The target was a Saccharomonospora protein annotated as a polyketide cyclase / dehydrase and lipid transport protein, and the sequence used may be just one domain of it.

Target sequence: MITITHTQTVGASPDQWEHCLERLERKARAPMGFVPAIVGCSVLAEYDDGFLRRIELPDGTRLRERVFVHSADHFVFDQVDDPDLTAIENRLTVSEGEIRFTIRVTLSAKGTERAFGDVEWFRGTHDYFGSTVESIVAGLAAHRD

The site comprised the target's N-terminal strand and a helical stretch near its C-terminus. The binder was a 63-residue minibinder with two helices, a strand and connecting loops.

Starting binder: DEEEELQEIFEELVEELSSSSEEDSRFGLSPNIKIEFDPSVPVDLEKISSERSARILSRRLKF

This is the structural model for those sequences.
């Protein structure tokens, strides 16, 4: 299976660690404003280890994601309704005096086969997550309230 | 055998995405992006040939 990992420095000092954690949870529950392609989101169920959310894309597509909250800095979005993806992982870390955000996307066996056979699709997928990381990082660093 | 062929196909795919090498991003200095492939996971080479550009319609990640 193919895994795509993007890491980018959050433009915030380590003093703002708790703020970034709070915004990461806010992004997981209400991703509008962090992820440009998500135009709607509903939390459908709560569990001890996370929740189930349904996101809406601009074309009206609705996708459920089973969100596992491993820790305040580590979220895994198991893909329920996307046949090409297995999971998306979000992680915040502190390394060498800076806060870094990582998104990790794991293609399913079907998504991996598609990537090999359709380079345009794979390039679009890769570019989408790259640009999405930039938008997420901007949101994590934003000072509001 | 098949793993080696898949690895070569994967390396060509990654090369097409990046400017010069899979370890160097644009301008060759950023470790920000990693693309990895586990060849031990079964991938059907015949299915790969059938997943051609005709599947543009399934690009729902596009904006």
């Amino acid at each position: 299976m193919i895994t795509i990992t993007h890491t980018q420095t959050v433009g915030a000092s380590p003093d703002q660690w708790e703020h970034c954690l709070e915004r990461l949870e806010r992004k997981a529950r209400a991703p509008m404003g962090f992820v440009p392609a998500i135009v709607g989101c509903s939390v459908l169920a709560e569990y001890d280890d996370g929740f189930l959310r349904r996101i809406e894309l601009p074309d009206g597509t609705r996708l459920r994601e089973r969100v596992f909250v491993h820790s305040a800095d580590h979220f895994v979005f198991d893909q329920v309704d996307d046949p090409d993806l297995t999971a998306i992982e979000n992680r915040l870390t502190v390394s060498e005096g800076e806060i870094r955000f990582t998104i990790r996307v794991t293609l399913s066996a079907k998504g991996t086969e598609r990537a090999f056979g359709d380079v345009e699709w794979f390039r679009g997928t890769h570019d989408y997550f790259g640009s999405t990381v930039e938008s997420i990082v901007a949101g994590l660093a934003a000072h509001r309230d | 055998d098949e793993e080696e062929e898949l690895q070569e196909i994967f390396e060509e795919l990654v090369e097409e995405l990046s400017s010069s090498s899979e370890e160097d991003s644009r301008f060759g200095l950023s470790p920000n992006i990693k693309i990895e492939f586990d060849p031990s996971v079964p991938v059907d080479l015949e299915k790969i040939s059938s997943e051609r550009s005709a599947r543009i319609l399934s690009r729902r990640l596009k904006f």

Every structure and binding outcome here was predicted by computation, and none was measured. Each trial applied a set of swaps to the parent, the best design up to that point, and was compared with it. All swaps were in the binder.

Trial 1 applied F10L+L13S+L17Y+D44A, with three swaps in the first helix and one in a loop. The starting binder had no reliable placement on the target, so the old residues had no assignable partners. The modelled interaction got weaker, and the variant could not be placed either. Serine at position 13 may have cost the helix some hydrophobic surface, but there were no contacts to support that idea.

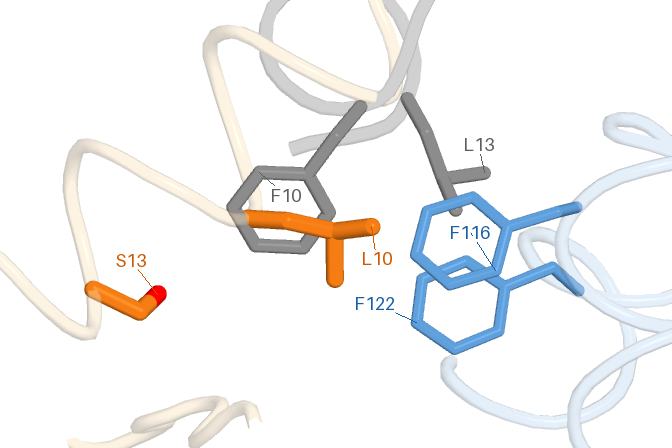
L13S and F10L near target F116 and F122, with old side chains in gray, new ones in orange and target residues in blue. Dashes in these pictures mark polar contacts in a single prediction; some don't hold up in repeat predictions, and the text doesn't count them.

Trial 2 made one swap in each helix, L6M+R52E, again at positions without known partners. The modelled interaction stayed about the same. Neither the more flexible hydrophobic side chain nor the charge reversal produced a dependable pose, and the parent was kept.

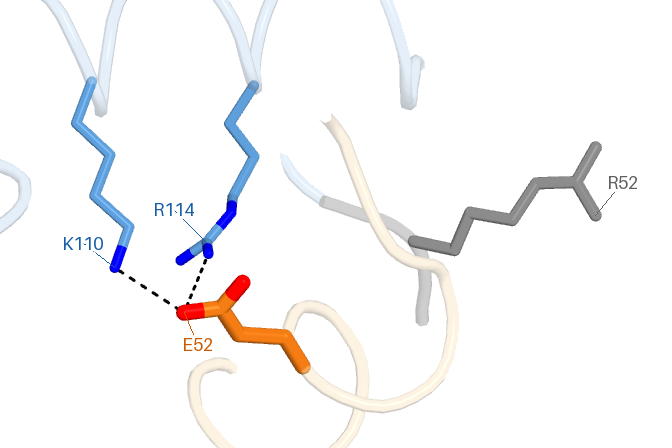
R52E with target K110 and R114.

In trial 3, L13Y+D38F put aromatic rings into the first helix and the strand, replacing residues whose contacts were undefined. The result was a weaker modelled interaction. The binding mode remained uncertain, leaving no structural explanation.

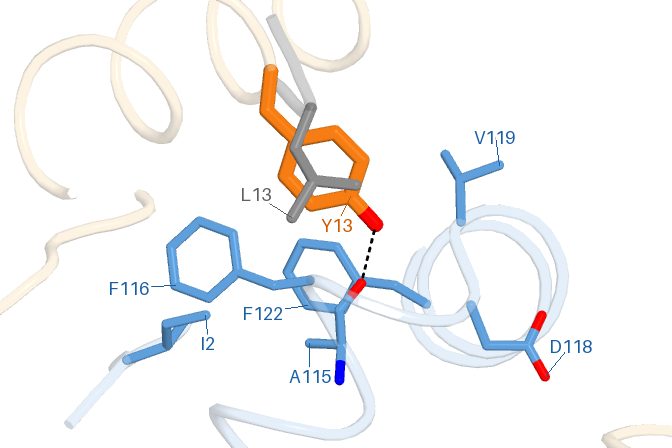
L13Y among target I2, A115, F116, V119 and F122.

Trial 4 tested L6Y+F10L, adding a ring at one turn of the still unplaced first helix and removing one at the next. This pair weakened the modelled interaction and gave no trustworthy pose. Both variants carrying F10L had now lost ground, hinting that the phenylalanine was useful, although the swap was never tested alone.

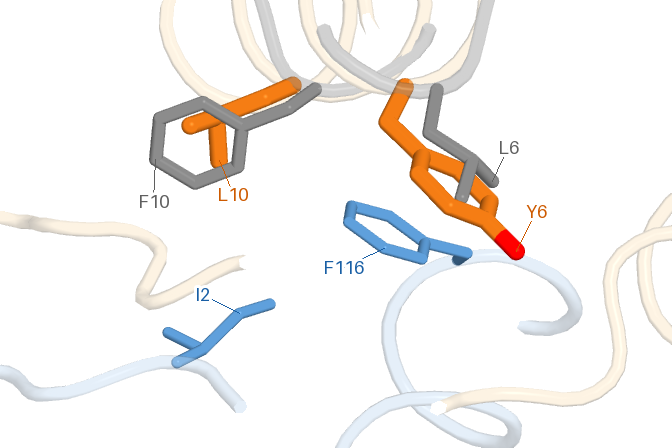
F10L and L6Y beside target I2 and F116.

Trial 5 combined N32H in a loop, I33S in the strand and I48Q+E51T in the second helix. None of the old residues had established contacts. Little changed in the modelled interaction. Despite trading two isoleucines for polar residues, the binder was still without a clear position, and the swaps were dropped.

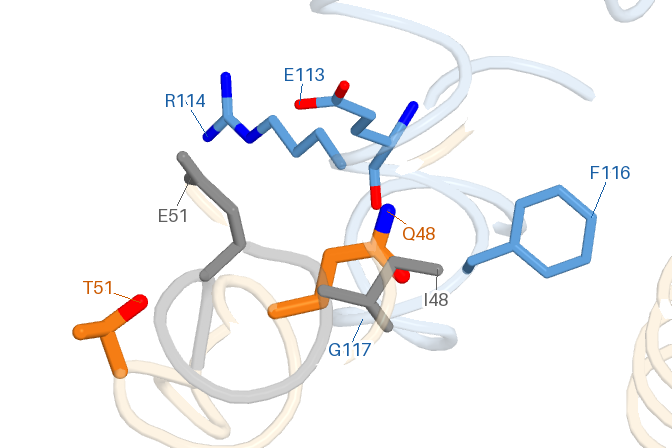
I48Q and E51T near target E113, R114, F116 and G117.

Trial 6, F37R+R55S, added an arginine to the strand and took one from the second helix, both at positions with no known partners. The modelled interaction was essentially unchanged. With neither design convincingly docked, this said little about what those positions would tolerate in a formed interface.

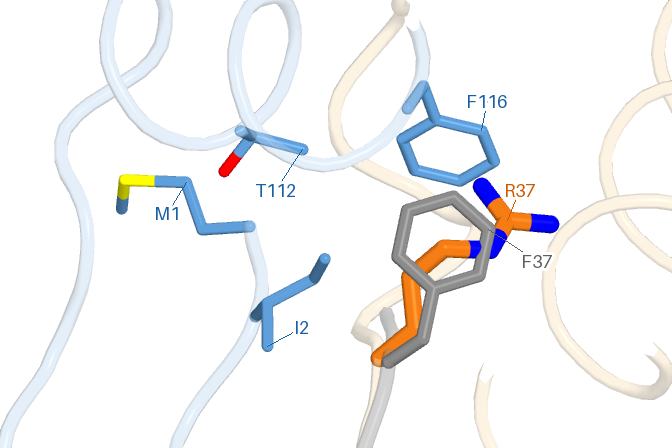
F37R with target M1, I2, T112 and F116.

Trial 7 reversed two charges through E16K+K34E, in the first helix and the strand, where contacts were likewise unknown. The modelled interaction held roughly level. No pose emerged, and the starting sequence remained the parent.

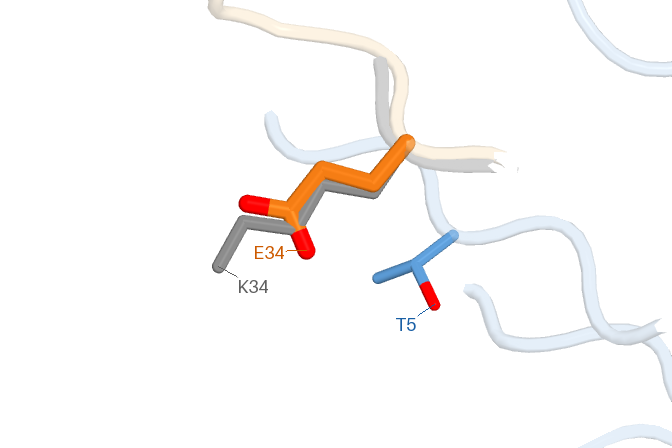
K34E beside target T5.

Trial 8 joined S21T+D24K in the first helix to I33S in the strand, all on the unplaced parent. The modelled interaction got stronger, and the variant became the parent. The binder now had a definable pose, in which its S33 lightly brushed target T5, H6 and H126, while its T21 and K24 made no consistent contact. A small polar side chain may suit that polar patch. However, I33S had brought no gain in the different combination of trial 5, so these contacts did not establish the cause.

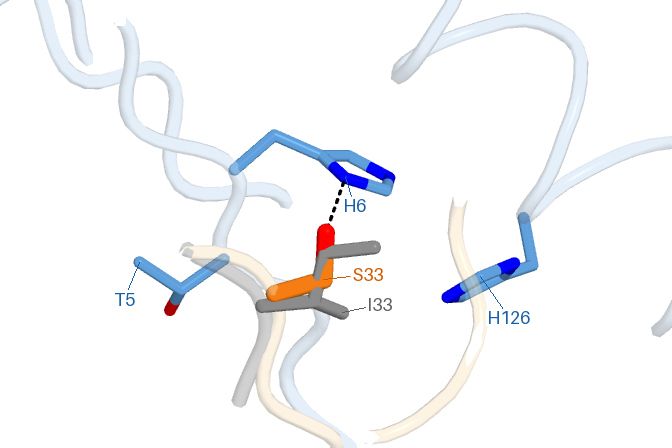
I33S with target T5, H6 and H126.

Trial 9 introduced F27Y+D38V+R52H. The binder's loop residue F27 had rested against target D127, G130, S131 and E134 and made a backbone hydrogen bond to H126. Binder D38 had paired backbone to backbone with target M1, and binder R52 had grazed target F116 and G117. The modelled interaction became much weaker, and the defined pose was lost. The ring at position 27 lay over small residues on the target helix and may have had no room for a hydroxyl, though either other swap could have contributed.

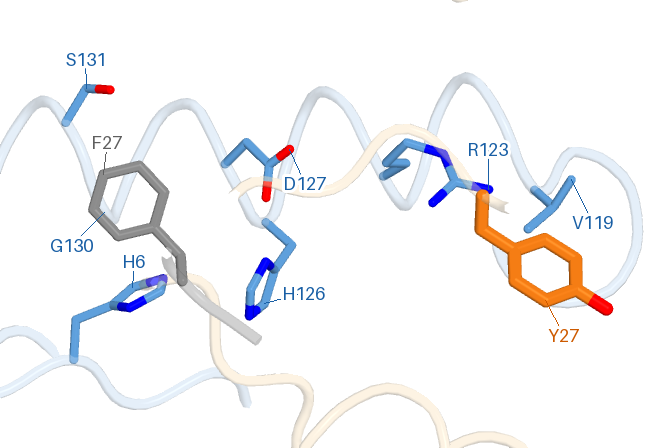
F27Y near target H6, H126, D127, G130 and S131.

Trial 10 brought I9L+S20L to the first helix and E51A+R52S to the second. Binder I9 had leaned on target F116, while S20 had no lasting partner. Binder E51 had skimmed target E113 and R114, and R52 had skimmed F116 and G117. These swaps strengthened the modelled interaction and were carried forward.

Binder L9 kept the contact with target F116, A51 now settled against the same ring, S52 just reached it, and L20 met target V119. Binder K47 and R55 gained contacts with target E113 and G117 respectively, whereas binder F37 lost target T112, and V43 and D44 lost E113. Shorter side chains plausibly let the second helix sit closer to the target's phenylalanine, while the leucine at position 20 covered a hydrophobic valine.

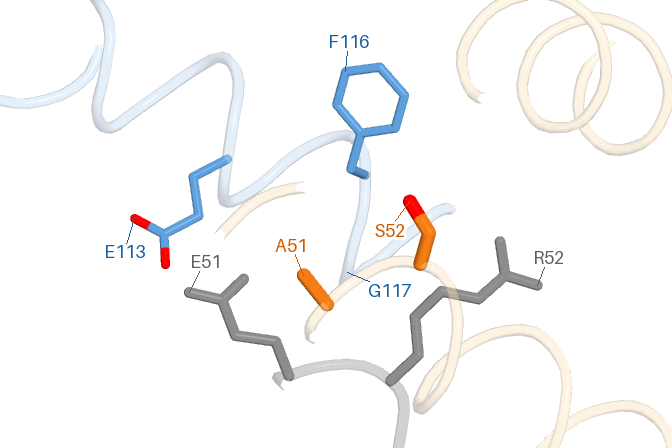
E51A and R52S with target E113, F116 and G117.

Trial 11 paired L17F with P42G. In the first helix, binder L17 had touched target V119, F122 and R123, and the loop proline had no regular contact. A stronger modelled interaction made this the next parent. Binder F17 gave up target V119 but spanned F122, R123 and H126, a surface of rings and a long arginine that should suit an aromatic side chain. Binder G42 came lightly against target M1 and A109, and its neighbor V41 exchanged packing against M1 for a backbone hydrogen bond with it. Glycine's flexibility may have allowed that extension of the strand pairing, so either swap could have helped.

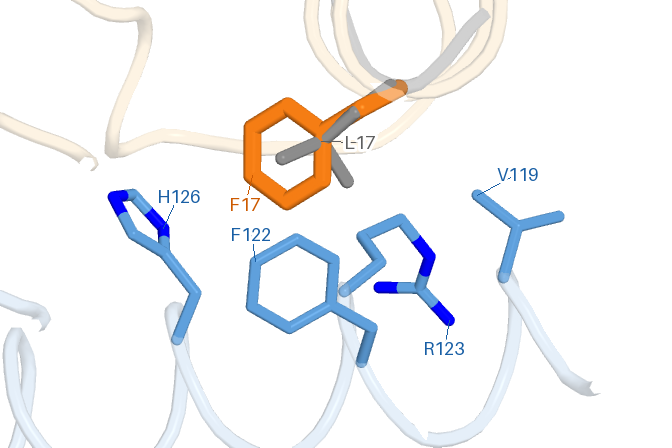
L17F against target V119, F122, R123 and H126.

Trial 12, L9I+F17L+S20 restored by L20S, returned three positions in the first helix to their starting residues. Binder L9 had contacted target F116, F17 had covered F122, R123 and H126, and L20 had met V119. The modelled interaction weakened sharply, and the parent stood.

The binder shifted. Its I9 still touched target F116, its L17 lay against V119, F122 and R123 with a backbone hydrogen bond to the arginine, and its S20 only grazed R123. Binder L13 lost target A115, binder R26 lost its salt bridge to E134, and binder F27 exchanged contact with G130 for H126. The larger side chains at 17 and 20 had probably helped hold the helix in place, though their shares could not be separated.

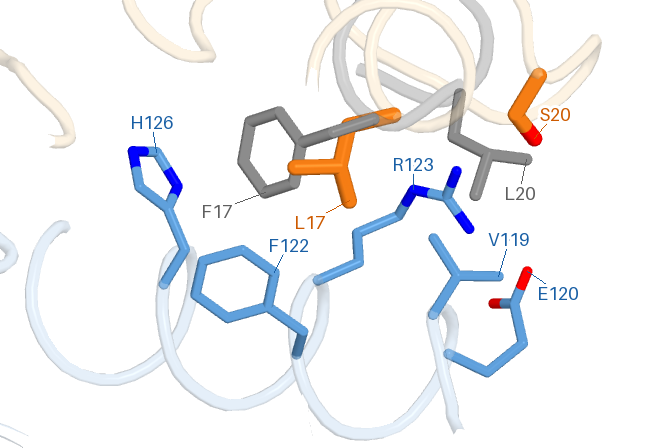
F17L and L20S near target V119, E120, F122, R123 and H126.

Trial 13 tried I35M+R55W. From the strand, binder I35 had contacted target F122 and H126. From the second helix, R55 had hydrogen-bonded to the backbone of target F116 and lain along G117 and V119. The modelled interaction was far weaker, with no reliable pose left. Tryptophan probably could not reproduce arginine's long reach to the backbone, and methionine lacks the branching that favors a strand. Either could account for the loss.

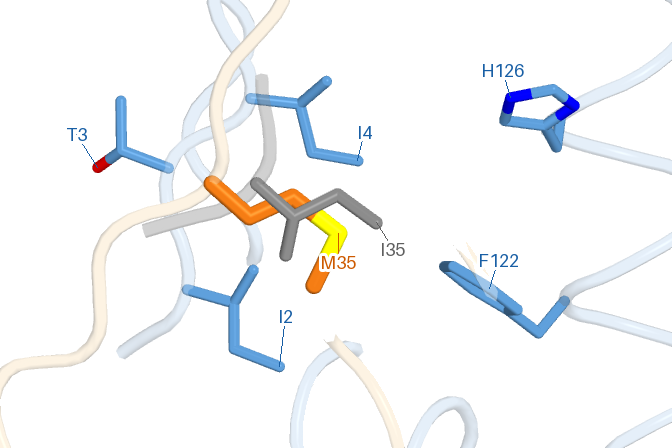
I35M among target I2, T3, I4, F122 and H126.

Trial 14 consisted of L9F+N32L. Binder L9 had sat against target F116, and loop residue N32 had both touched target T7 and hydrogen-bonded to it backbone to backbone. A large weakening of the modelled interaction followed.

Binder F9 retained target F116, and L32 kept the backbone bond but not the packing. The pose moved, with binder L13 and L20 losing target V119 and binder F17 losing R123. New contacts did not compensate: binder E16 reached target F122 and formed a salt bridge with R123, and binder L20 reached H126. The bulkier ring at position 9 may have pushed the first helix out of register, although an effect of N32L could not be excluded.

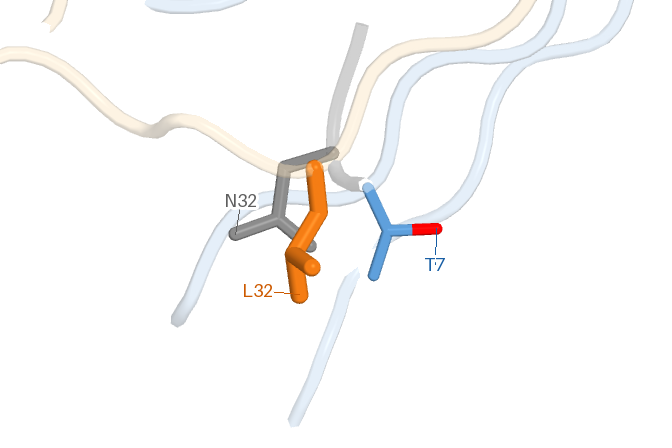
N32L beside target T7.

Trial 15 placed V14I in the first helix and S58R in the second, where neither old residue had touched the target consistently. The modelled interaction grew stronger, and both swaps were retained. Binder R58 hydrogen-bonded to the backbone of target G117, I14 made slight contact with target F122, and L20 additionally met target R123. Glycine leaves its backbone accessible, which likely suited a long hydrogen-bond donor where serine had fallen short.

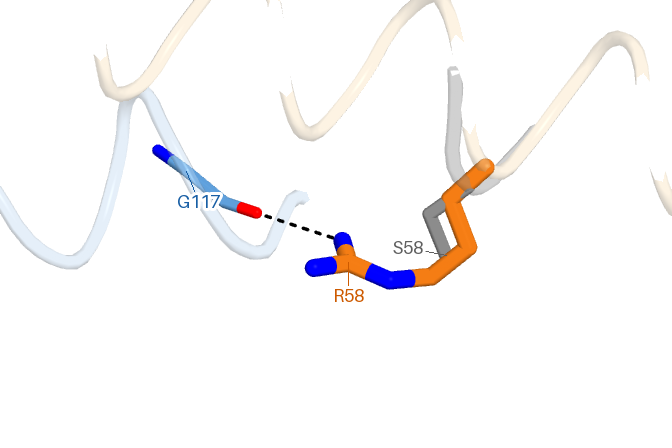
S58R with target G117.

Trial 16 changed three loop positions through S25G+R26K+F63Q. Binder S25 had brushed target R123 and D127, R26 had formed a salt bridge with target E134, and the terminal F63 had no stable contact. The modelled interaction strengthened, giving a new parent. Binder G25 kept the light contacts and Q63 remained free. The salt bridge disappeared, but binder K26 and F27 both made backbone hydrogen bonds to target D127. Glycine may have let the loop turn its backbone toward that aspartate.

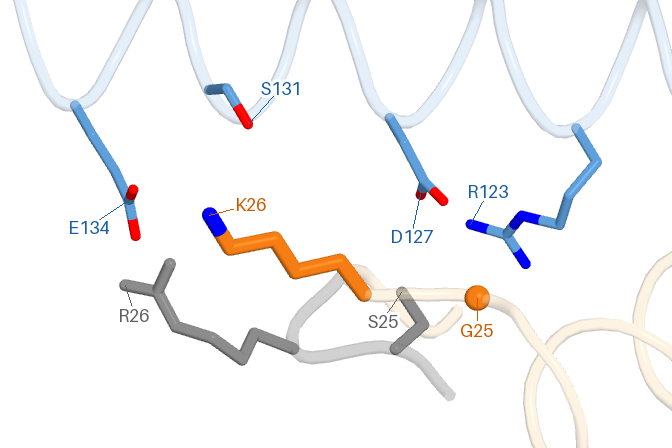
R26K and S25G near target R123, D127, S131 and E134.

Trial 17 applied F10I+I14P in the first helix and K47A in the second. Binder F10 had nestled against target I2 and F116, I14 had grazed F122, and K47 had lain against E113. The modelled interaction got much weaker, and the binder could no longer be placed with confidence. Proline likely disrupted the helix, while the other swaps removed side chains that had reached the target. Every variant lacking F10 had fared worse, but always with other changes present.

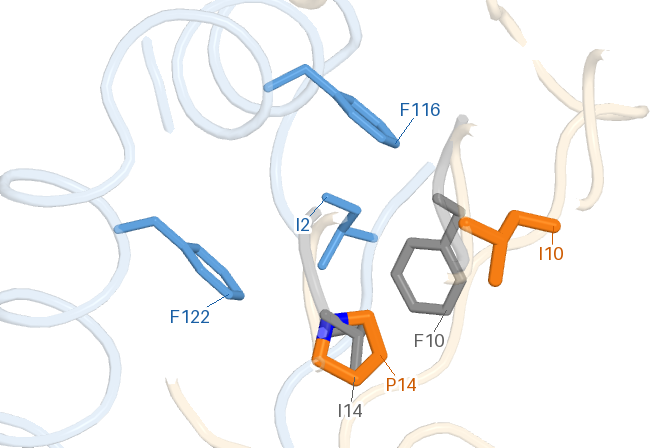
F10I and I14P with target I2, F116 and F122.

The best design overall was that of trial 16, which accumulated the swaps of trials 8, 10, 11, 15 and 16. Its modelled interaction was far stronger than that of the start, and its interface was predicted with confidence.

Final binder: DEEEELQELFEELIEEFSSLTEEKGKFGLSPNSKIEFDPSVGVDLEKISSASSARILRRRLKQ

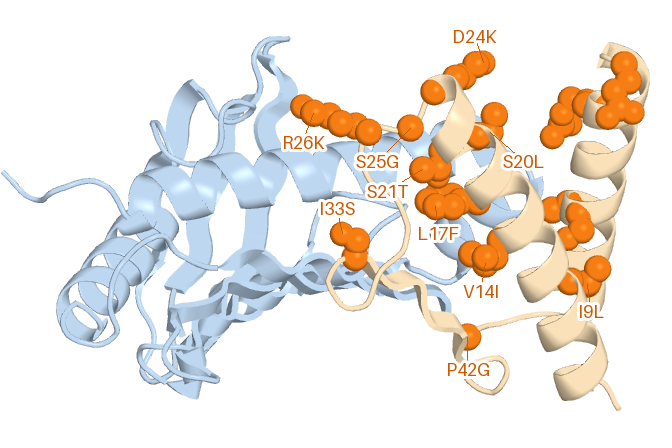
The whole final complex, with the target in pale blue, the binder in pale orange and side chains that differ from the start as orange spheres.

The predictions favored a binder that paired with the target's first strand while covering the nearby helical surface. Binder N32, K34, E36, D38 and V41 made backbone hydrogen bonds along target T7, T5, T3 and M1, and binder S33 supplied a small polar partner for target H6. Target F116 was the hydrophobic center, surrounded by binder L9, F10, L13, F37, I48 and a small A51. Further along, the models favored aliphatic side chains at binder 13 and 20 over target V119, an aromatic at 17 and a branched one at 35 against target F122 and H126, and phenylalanine at 27 over target G130 and S131.

Around that core, the preferred design had binder arginines at 55 and 58 reaching the backbone of target F116 and G117, and a glycine-containing loop offering its backbone to target D127. In the final model, binder T21 also hydrogen-bonded to target R123, and binder K24 and K62 formed salt bridges with target E120. Because swaps always came in groups, the cautions apply less firmly to any single position. The predictions argued against shrinking binder residues 10, 17 and 20, adding bulk at 9 or 27, replacing I35 and R55 with methionine and tryptophan, and putting proline in the first helix.